Designing a minibinder against a Mucilaginibacter redoxin domain protein

A tryptophan, with its broad aromatic face, sits on a loop of this target, a redoxin domain protein from Mucilaginibacter. The site around it mixes loops and helices, with lysines and arginines among its side chains.

Target sequence: MKKITIYIVLALLCLNFRVNAQHLQSVKPLTIGDTLPDIMLNNLIHYKSTTAKLADFKGKVILLDFWATWCSNCINGLPHMDSLQKQFNGKLQVFLINCKKTGDDLDKINTLFKRIAYTPHLPVAVQDTTCSNYFRFTALPHYVWINQQGLIVAITGKKEVTDANVSRLITYGRIDLPVKIDRVR

Starting binder, 66 residues: QPEFDLDEMYKEFNKAFPLDDDEEYVFYDDFEEFMKRKGKEIDEDNSEELYRYFQEFMEEEKRKRQ

Co-folded model of the target and the binder:
Amino acid sequence: MKKITIYIVLALLCLNFRVNAQHLQSVKPLTIGDTLPDIMLNNLIHYKSTTAKLADFKGKVILLDFWATWCSNCINGLPHMDSLQKQFNGKLQVFLINCKKTGDDLDKINTLFKRIAYTPHLPVAVQDTTCSNYFRFTALPHYVWINQQGLIVAITGKKEVTDANVSRLITYGRIDLPVKIDRVR
Amino acid sequence: QPEFDLDEMYKEFNKAFPLDDDEEYVFYDDFEEFMKRKGKEIDEDNSEELYRYFQEFMEEEKRKRQ
């Protein structure tokens, strides 16, 4: 009796694990012109909760900042992202996305912030596997721009992330920026 | 003893194969594909295995850039 119950529980656990893994790997990549699905950010630090649904931020511009602790140009841009959040608070939400595929973890991120004597006041998704499946990139830094209706309106490198461009998206709900070309594998 | 991990691999890769425009390459998918061809999965806890396969991967990437 107990042995049969243990086998059923173990089989159900294995099935749930495989279904979740297959689901994450099978998601269709998003691009400019697509509407955000109901993406859940997990493992957030520097936020009021450890999770956030991106859909709850409709009405604001969302800027997804993909970065890594070994990416010098990403790191040099963090104070400016913090400044943008302060300047446009209530109209903008910046999320710092640290993808699992970068090899980073919480300890590496915290060690970096201590080493550079600077900690951003922005939510950081640690070891993300959700945004990296929806927004596939091959080079950092990488930015995804989402308008107030949840429409993906731009995908850029760092050069396009300026106060003027963020202000234009906030004001008009649309923007036309040079598209970042992913590096070929 | 310091472990060899993905962070060290990224530093070494981007030093050897720097991109233009102050961008840095994210090789994880390429390395995962390489490891699958070897019949292996990336095991981030096995630094000895990671080091050996990463050096082979680096040689393959070097040949692609000739």

All structures and outcomes here are a model's predictions, plausible but never measured. Each round modifies the current lead, initially the starting binder.

Round 1. The binder's loop residue Glu23 rests against the target's Ala139 and Leu140 and forms a salt bridge with Arg183. Does Glu23→Arg strengthen the binder's hold? Result: No, predicted binding is far weaker. The model cannot place the variant reliably. Reversing the charge probably turns attraction to Arg183 into repulsion.

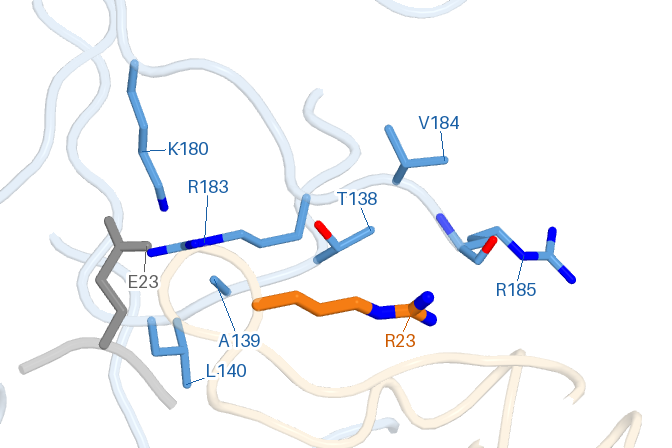
Glu23→Arg overlaid on the earlier pose near Ala139, Leu140 and Arg183, with the old side chain gray, the new orange and target residues blue. Each close-up shows one of several predicted models, with close polar atoms joined by dashes; the discussion ignores those that don't recur across predictions.

Round 2. The binder's Glu24 touches the target's Trp70 and Cys71 and hydrogen-bonds to the backbones of Ser72 and Leu140. In helix 2, Asp29 grazes the target's Lys101 and Asp30 pairs with Arg185. Is the variant combining Glu24→Asp, Asp29→Leu and Asp30→Pro better, worse or the same? Result: Much worse, by prediction. No dependable binding arrangement emerges. Proline could disturb the helix, but none of the substitutions can be singled out.

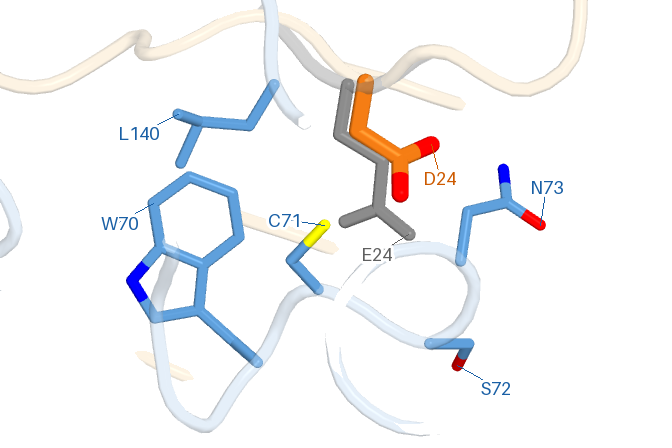
Glu24→Asp beside the target's Trp70, Cys71, Ser72 and Leu140.

Round 3. The binder's loop residue Val26 nestles among the target's Trp70, Lys101 and Phe137 through Leu140, with a backbone hydrogen bond to Thr138. How does the Val26→Ile variant bind compared with the current lead? Result: It is predicted to bind far more weakly. Its position on the target becomes uncertain. Perhaps this spot cannot take extra bulk on a side chain that branches right beside the backbone.

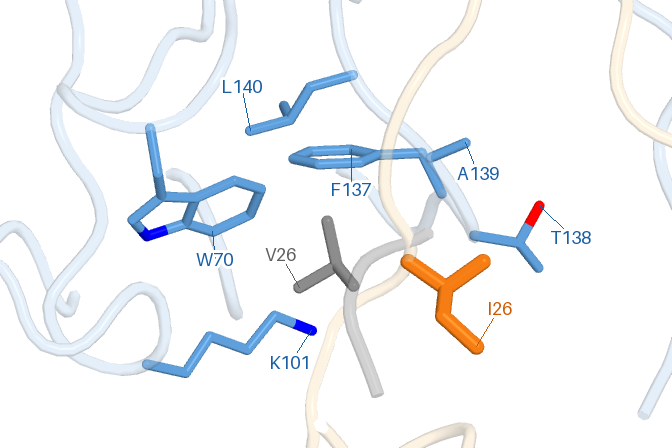
Val26→Ile among the target's Trp70, Lys101, Phe137 and Thr138.

Round 4. Gln1, at the binder's tip, has no lasting target contact. Does Gln1→Met tighten binding? Result: Yes, predicted binding strengthens, and this becomes the current lead. Methionine also stays clear of the target, while the binder's Asp20 gains a salt bridge with the target's Arg183. Any effect appears indirect.

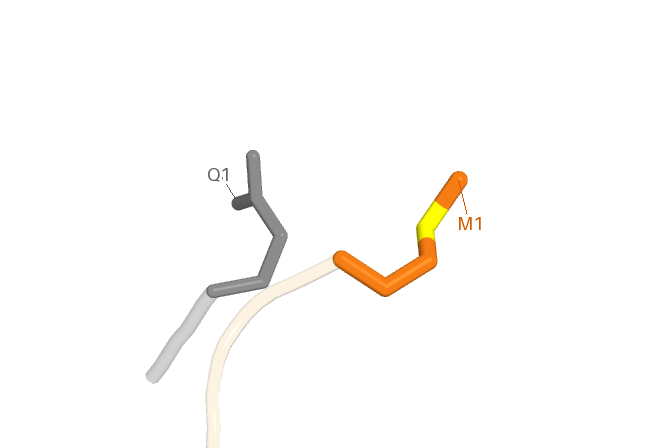
Gln1→Met, with no target residue close enough to draw.

Round 5. The binder's Glu24 still lies against the target's Trp70 and Cys71, bonded to the Ser72 and Leu140 backbones. Is Glu24→Lys better, worse or the same? Result: Much worse in the model. No trustworthy placement is found. A long, positive side chain may fit poorly here, and lysine cannot accept a hydrogen bond from the backbone as glutamate can.

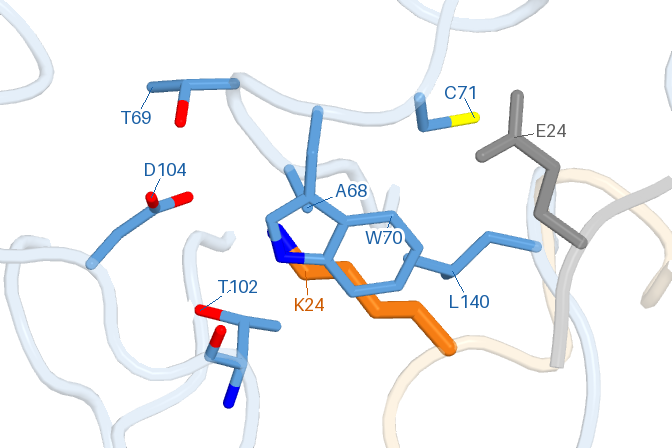
Glu24→Lys overlaid on the earlier pose near the target's Trp70, Cys71 and Leu140.

Round 6. Tyr10, in the binder's first helix, leans on the target's Trp70, Lys101 and Thr102 and hydrogen-bonds to the Lys101 backbone. How does Tyr10→Arg compare with the current lead? Result: It is expected to bind more weakly. Arginine keeps only the Trp70 contact. Despite a little new packing elsewhere, the binder's Asp5 and Leu6 let go of the target's Lys108 and Gly103. The aromatic ring probably helps seat this helix.

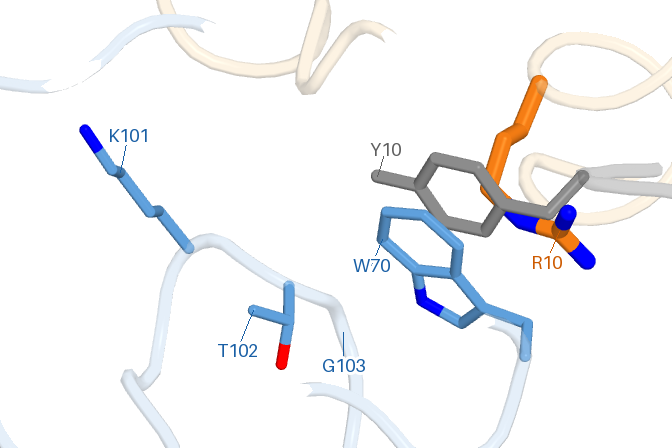
Tyr10→Arg beside the target's Trp70, Lys101 and Thr102.

Round 7. In the current lead, Val26 touches the target's Lys101 and Phe137 through Leu140, with its backbone bonded to Thr138. Does Val26→Leu strengthen the hold? Result: Yes, modelled binding improves, and the substitution is kept. Leucine reaches Trp70, Thr102 and Phe137 and preserves the backbone bond, while the binder's Asp7 gains a hydrogen bond to the target's Asp104 backbone. Leucine and isoleucine are isomers, so shape likely matters: leucine branches one carbon farther out.

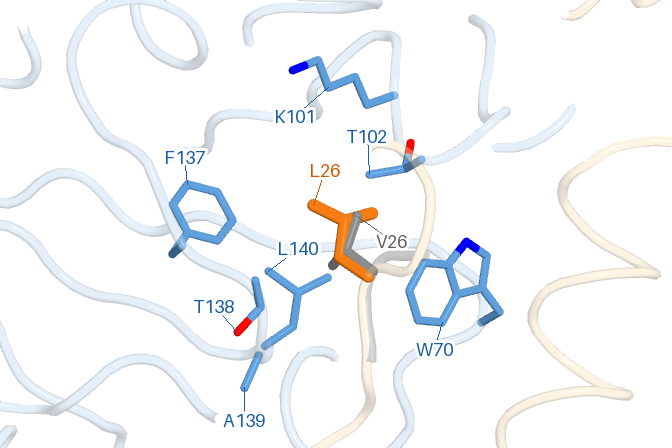
Val26→Leu among the target's Trp70, Thr102, Phe137 and Thr138.

Round 8. The binder's helical residues Lys11 and Tyr28 lie against the target's Trp70 and Lys101 respectively, and Arg65 brushes Arg185. Is the variant with Lys11→Glu, Tyr28→Gln and Arg65→Val better, worse or the same? Result: Predicted to be much worse. Gln28 still meets Lys101, but Glu11 leaves Trp70, and the binder's Asp5 loses its salt bridge to Lys108. Lysine may suit the tryptophan face better than glutamate, though the three effects cannot be separated.

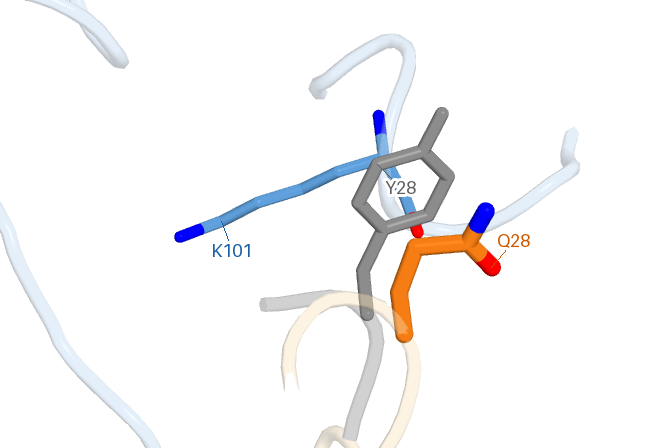
Tyr28→Gln beside the target's Lys101.

Round 9. The binder's loop residue Asp21 forms a salt bridge with the target's Arg183. In helix 3, Glu61 pairs with the target's Arg185, which Arg65 skims. How does the variant with Asp21→Ser, Glu61→Met and Arg65→Gln compare? Result: Its computed binding is far weaker. None of the new residues holds a contact, and the binder's Asp5 again parts from Lys108. Removing two acidic partners of target arginines may contribute, but neither is tested alone.

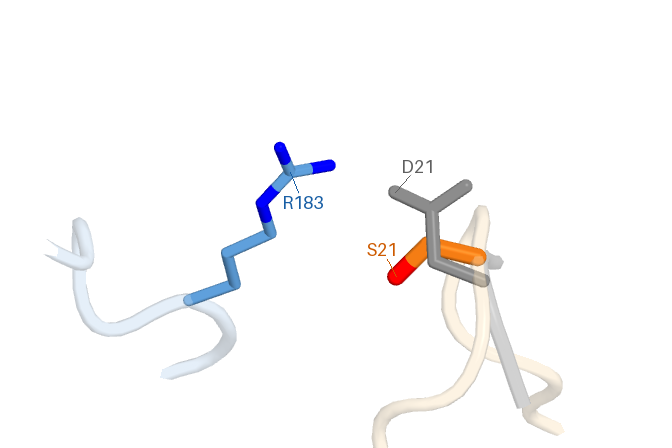
Asp21→Ser near the target's Arg183.

Round 10. The binder's Asp22 touches the target's Asn73 and bonds to it through its own backbone. Glu24 contacts the target's Trp70, Cys71, Ser72 and Leu140, while Phe31, in helix 2, has no regular partner. Do Asp22→Gly, Glu24→Ser and Phe31→Leu together strengthen binding? Result: Yes, according to the prediction, and all three carry forward. Ser24 keeps the Trp70 and Cys71 packing and the Leu140 backbone bond but loses Ser72. Gly22 only grazes Asn73, and Leu31 stays off the interface. Smaller residues might let the loop settle, but the contacts do not explain the gain or assign credit.

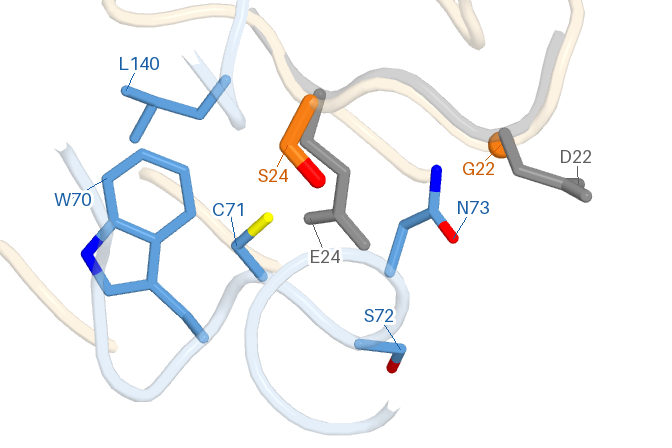
Glu24→Ser and Asp22→Gly near the target's Trp70, Cys71, Asn73 and Leu140.

Round 11. The binder's Asp29 now forms a salt bridge with the target's Lys101. Is Asp29→Ala better, worse or the same? Result: Much worse, the model predicts. Alanine makes no persistent contact. Losing the charge pair is the likely cause.

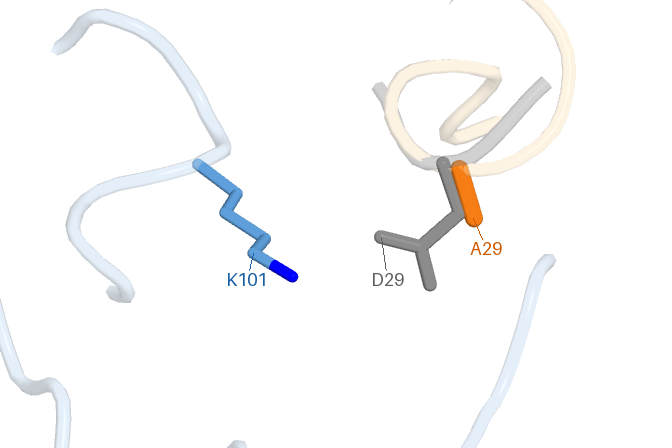
Asp29→Ala near the target's Lys101.

Round 12. Asp7, in the binder's first helix, touches the target's Trp70, pairs with Lys108, and hydrogen-bonds to Thr69 and the backbone of the like-charged Asp104. How does Asp7→Ser compare? Result: It is predicted to bind about as well, so the current lead stands. Serine merely rests on Lys108. Relief from repulsion by Asp104 may offset the lost bonds.

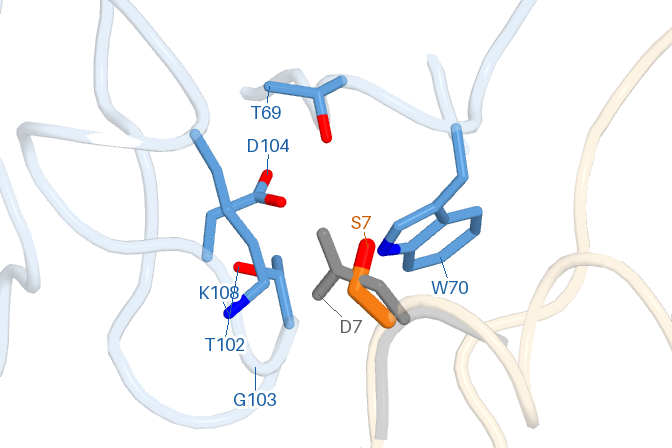
Asp7→Ser near the target's Thr69, Trp70, Asp104 and Lys108.

Round 13. The binder's loop residue Glu44 just reaches the target's Gly103. Does Glu44→Arg strengthen the hold? Result: No, predicted binding stays roughly level, and Glu44 remains. Arginine lies against Gly103 and bonds to its backbone but approaches the positive Lys108, while the binder's Asp7 loses several contacts. Gains and losses plausibly cancel.

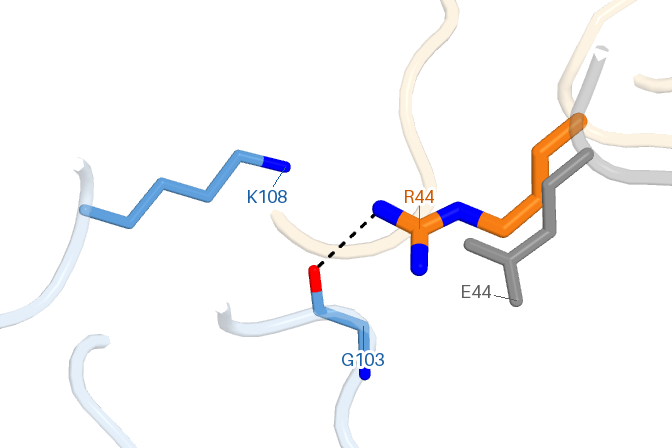
Glu44→Arg near the target's Gly103 and Lys108.

Round 14. The binder's loop residue Asp20 now makes only glancing contact with the target's Arg183. Is Asp20→Trp better, worse or the same? Result: Far worse by prediction. The model finds no convincing fit. So light a contact hardly explains this; the bulky ring may distort the loop, or the negative charge may matter at a distance.

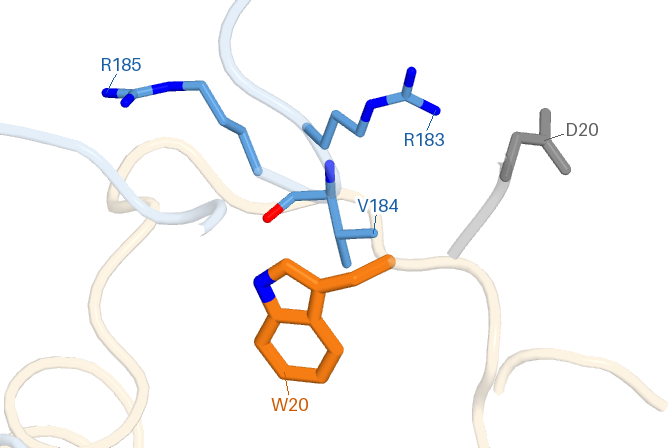
Asp20→Trp overlaid on the earlier pose near the target's Arg183, Val184 and Arg185.

Round 15. Leu19, in the same binder loop, rests on the target's Arg183. How does Leu19→Met compare? Result: Expected binding is about the same, and leucine stays. Methionine touches Ala139 instead, suggesting that either hydrophobic chain serves. The binder's Asp21 loses its Arg183 salt bridge without evident cost.

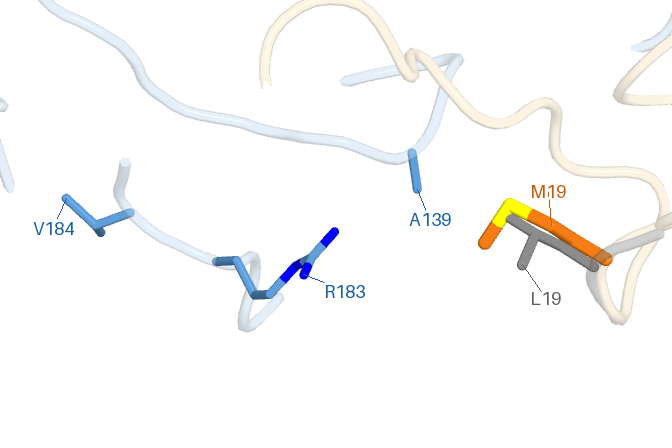
Leu19→Met near the target's Ala139 and Arg183.

Round 16. The binder's Asp29 remains paired with the target's Lys101. Does Asp29→Gln strengthen binding? Result: No, predicted binding is much weaker. Glutamine touches Lys101 but cannot form a salt bridge. Contacts shift elsewhere too, with the binder's Asp5 losing Lys108 and Asp7 gaining Arg115. Taken with alanine, this suggests that position 29 needs its negative charge.

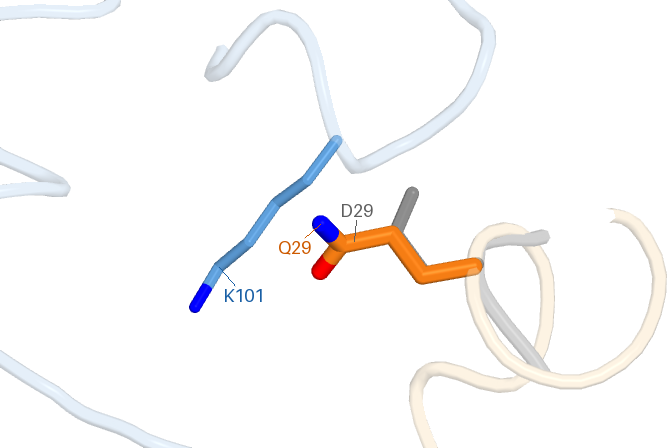
Asp29→Gln beside the target's Lys101.

The best design overall comes from round 10 and carries Gln1→Met, Asp22→Gly, Glu24→Ser, Val26→Leu and Phe31→Leu. It is predicted to bind far better than the starting binder, with a confidently modelled interface.

Final binder: MPEFDLDEMYKEFNKAFPLDDGESYLFYDDLEEFMKRKGKEIDEDNSEELYRYFQEFMEEEKRKRQ

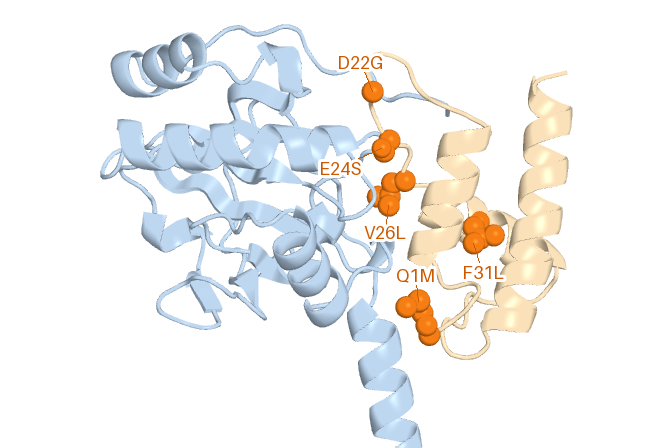
The final complex, with the target pale blue, the binder pale orange and side chains that differ from the start as orange spheres.

What does this target want? The predictions favor a binder that surrounds its Trp70, using tyrosine at binder position 10 and leucine at 26, with the backbones of 24 and 26 bonded to the target's Leu140 and Thr138. They favor acidic residues at 23 and 29, facing the target's Arg183 and Lys101. Serine suits position 24, though it appears only alongside other substitutions, and the benefit of methionine at 1 is unexplained. Binder positions 7, 19 and 44 tolerate the alternatives tried. The predictions argue against positive side chains at 10, 23 and 24, isoleucine at 26, tryptophan at 20 and neutral residues at 29.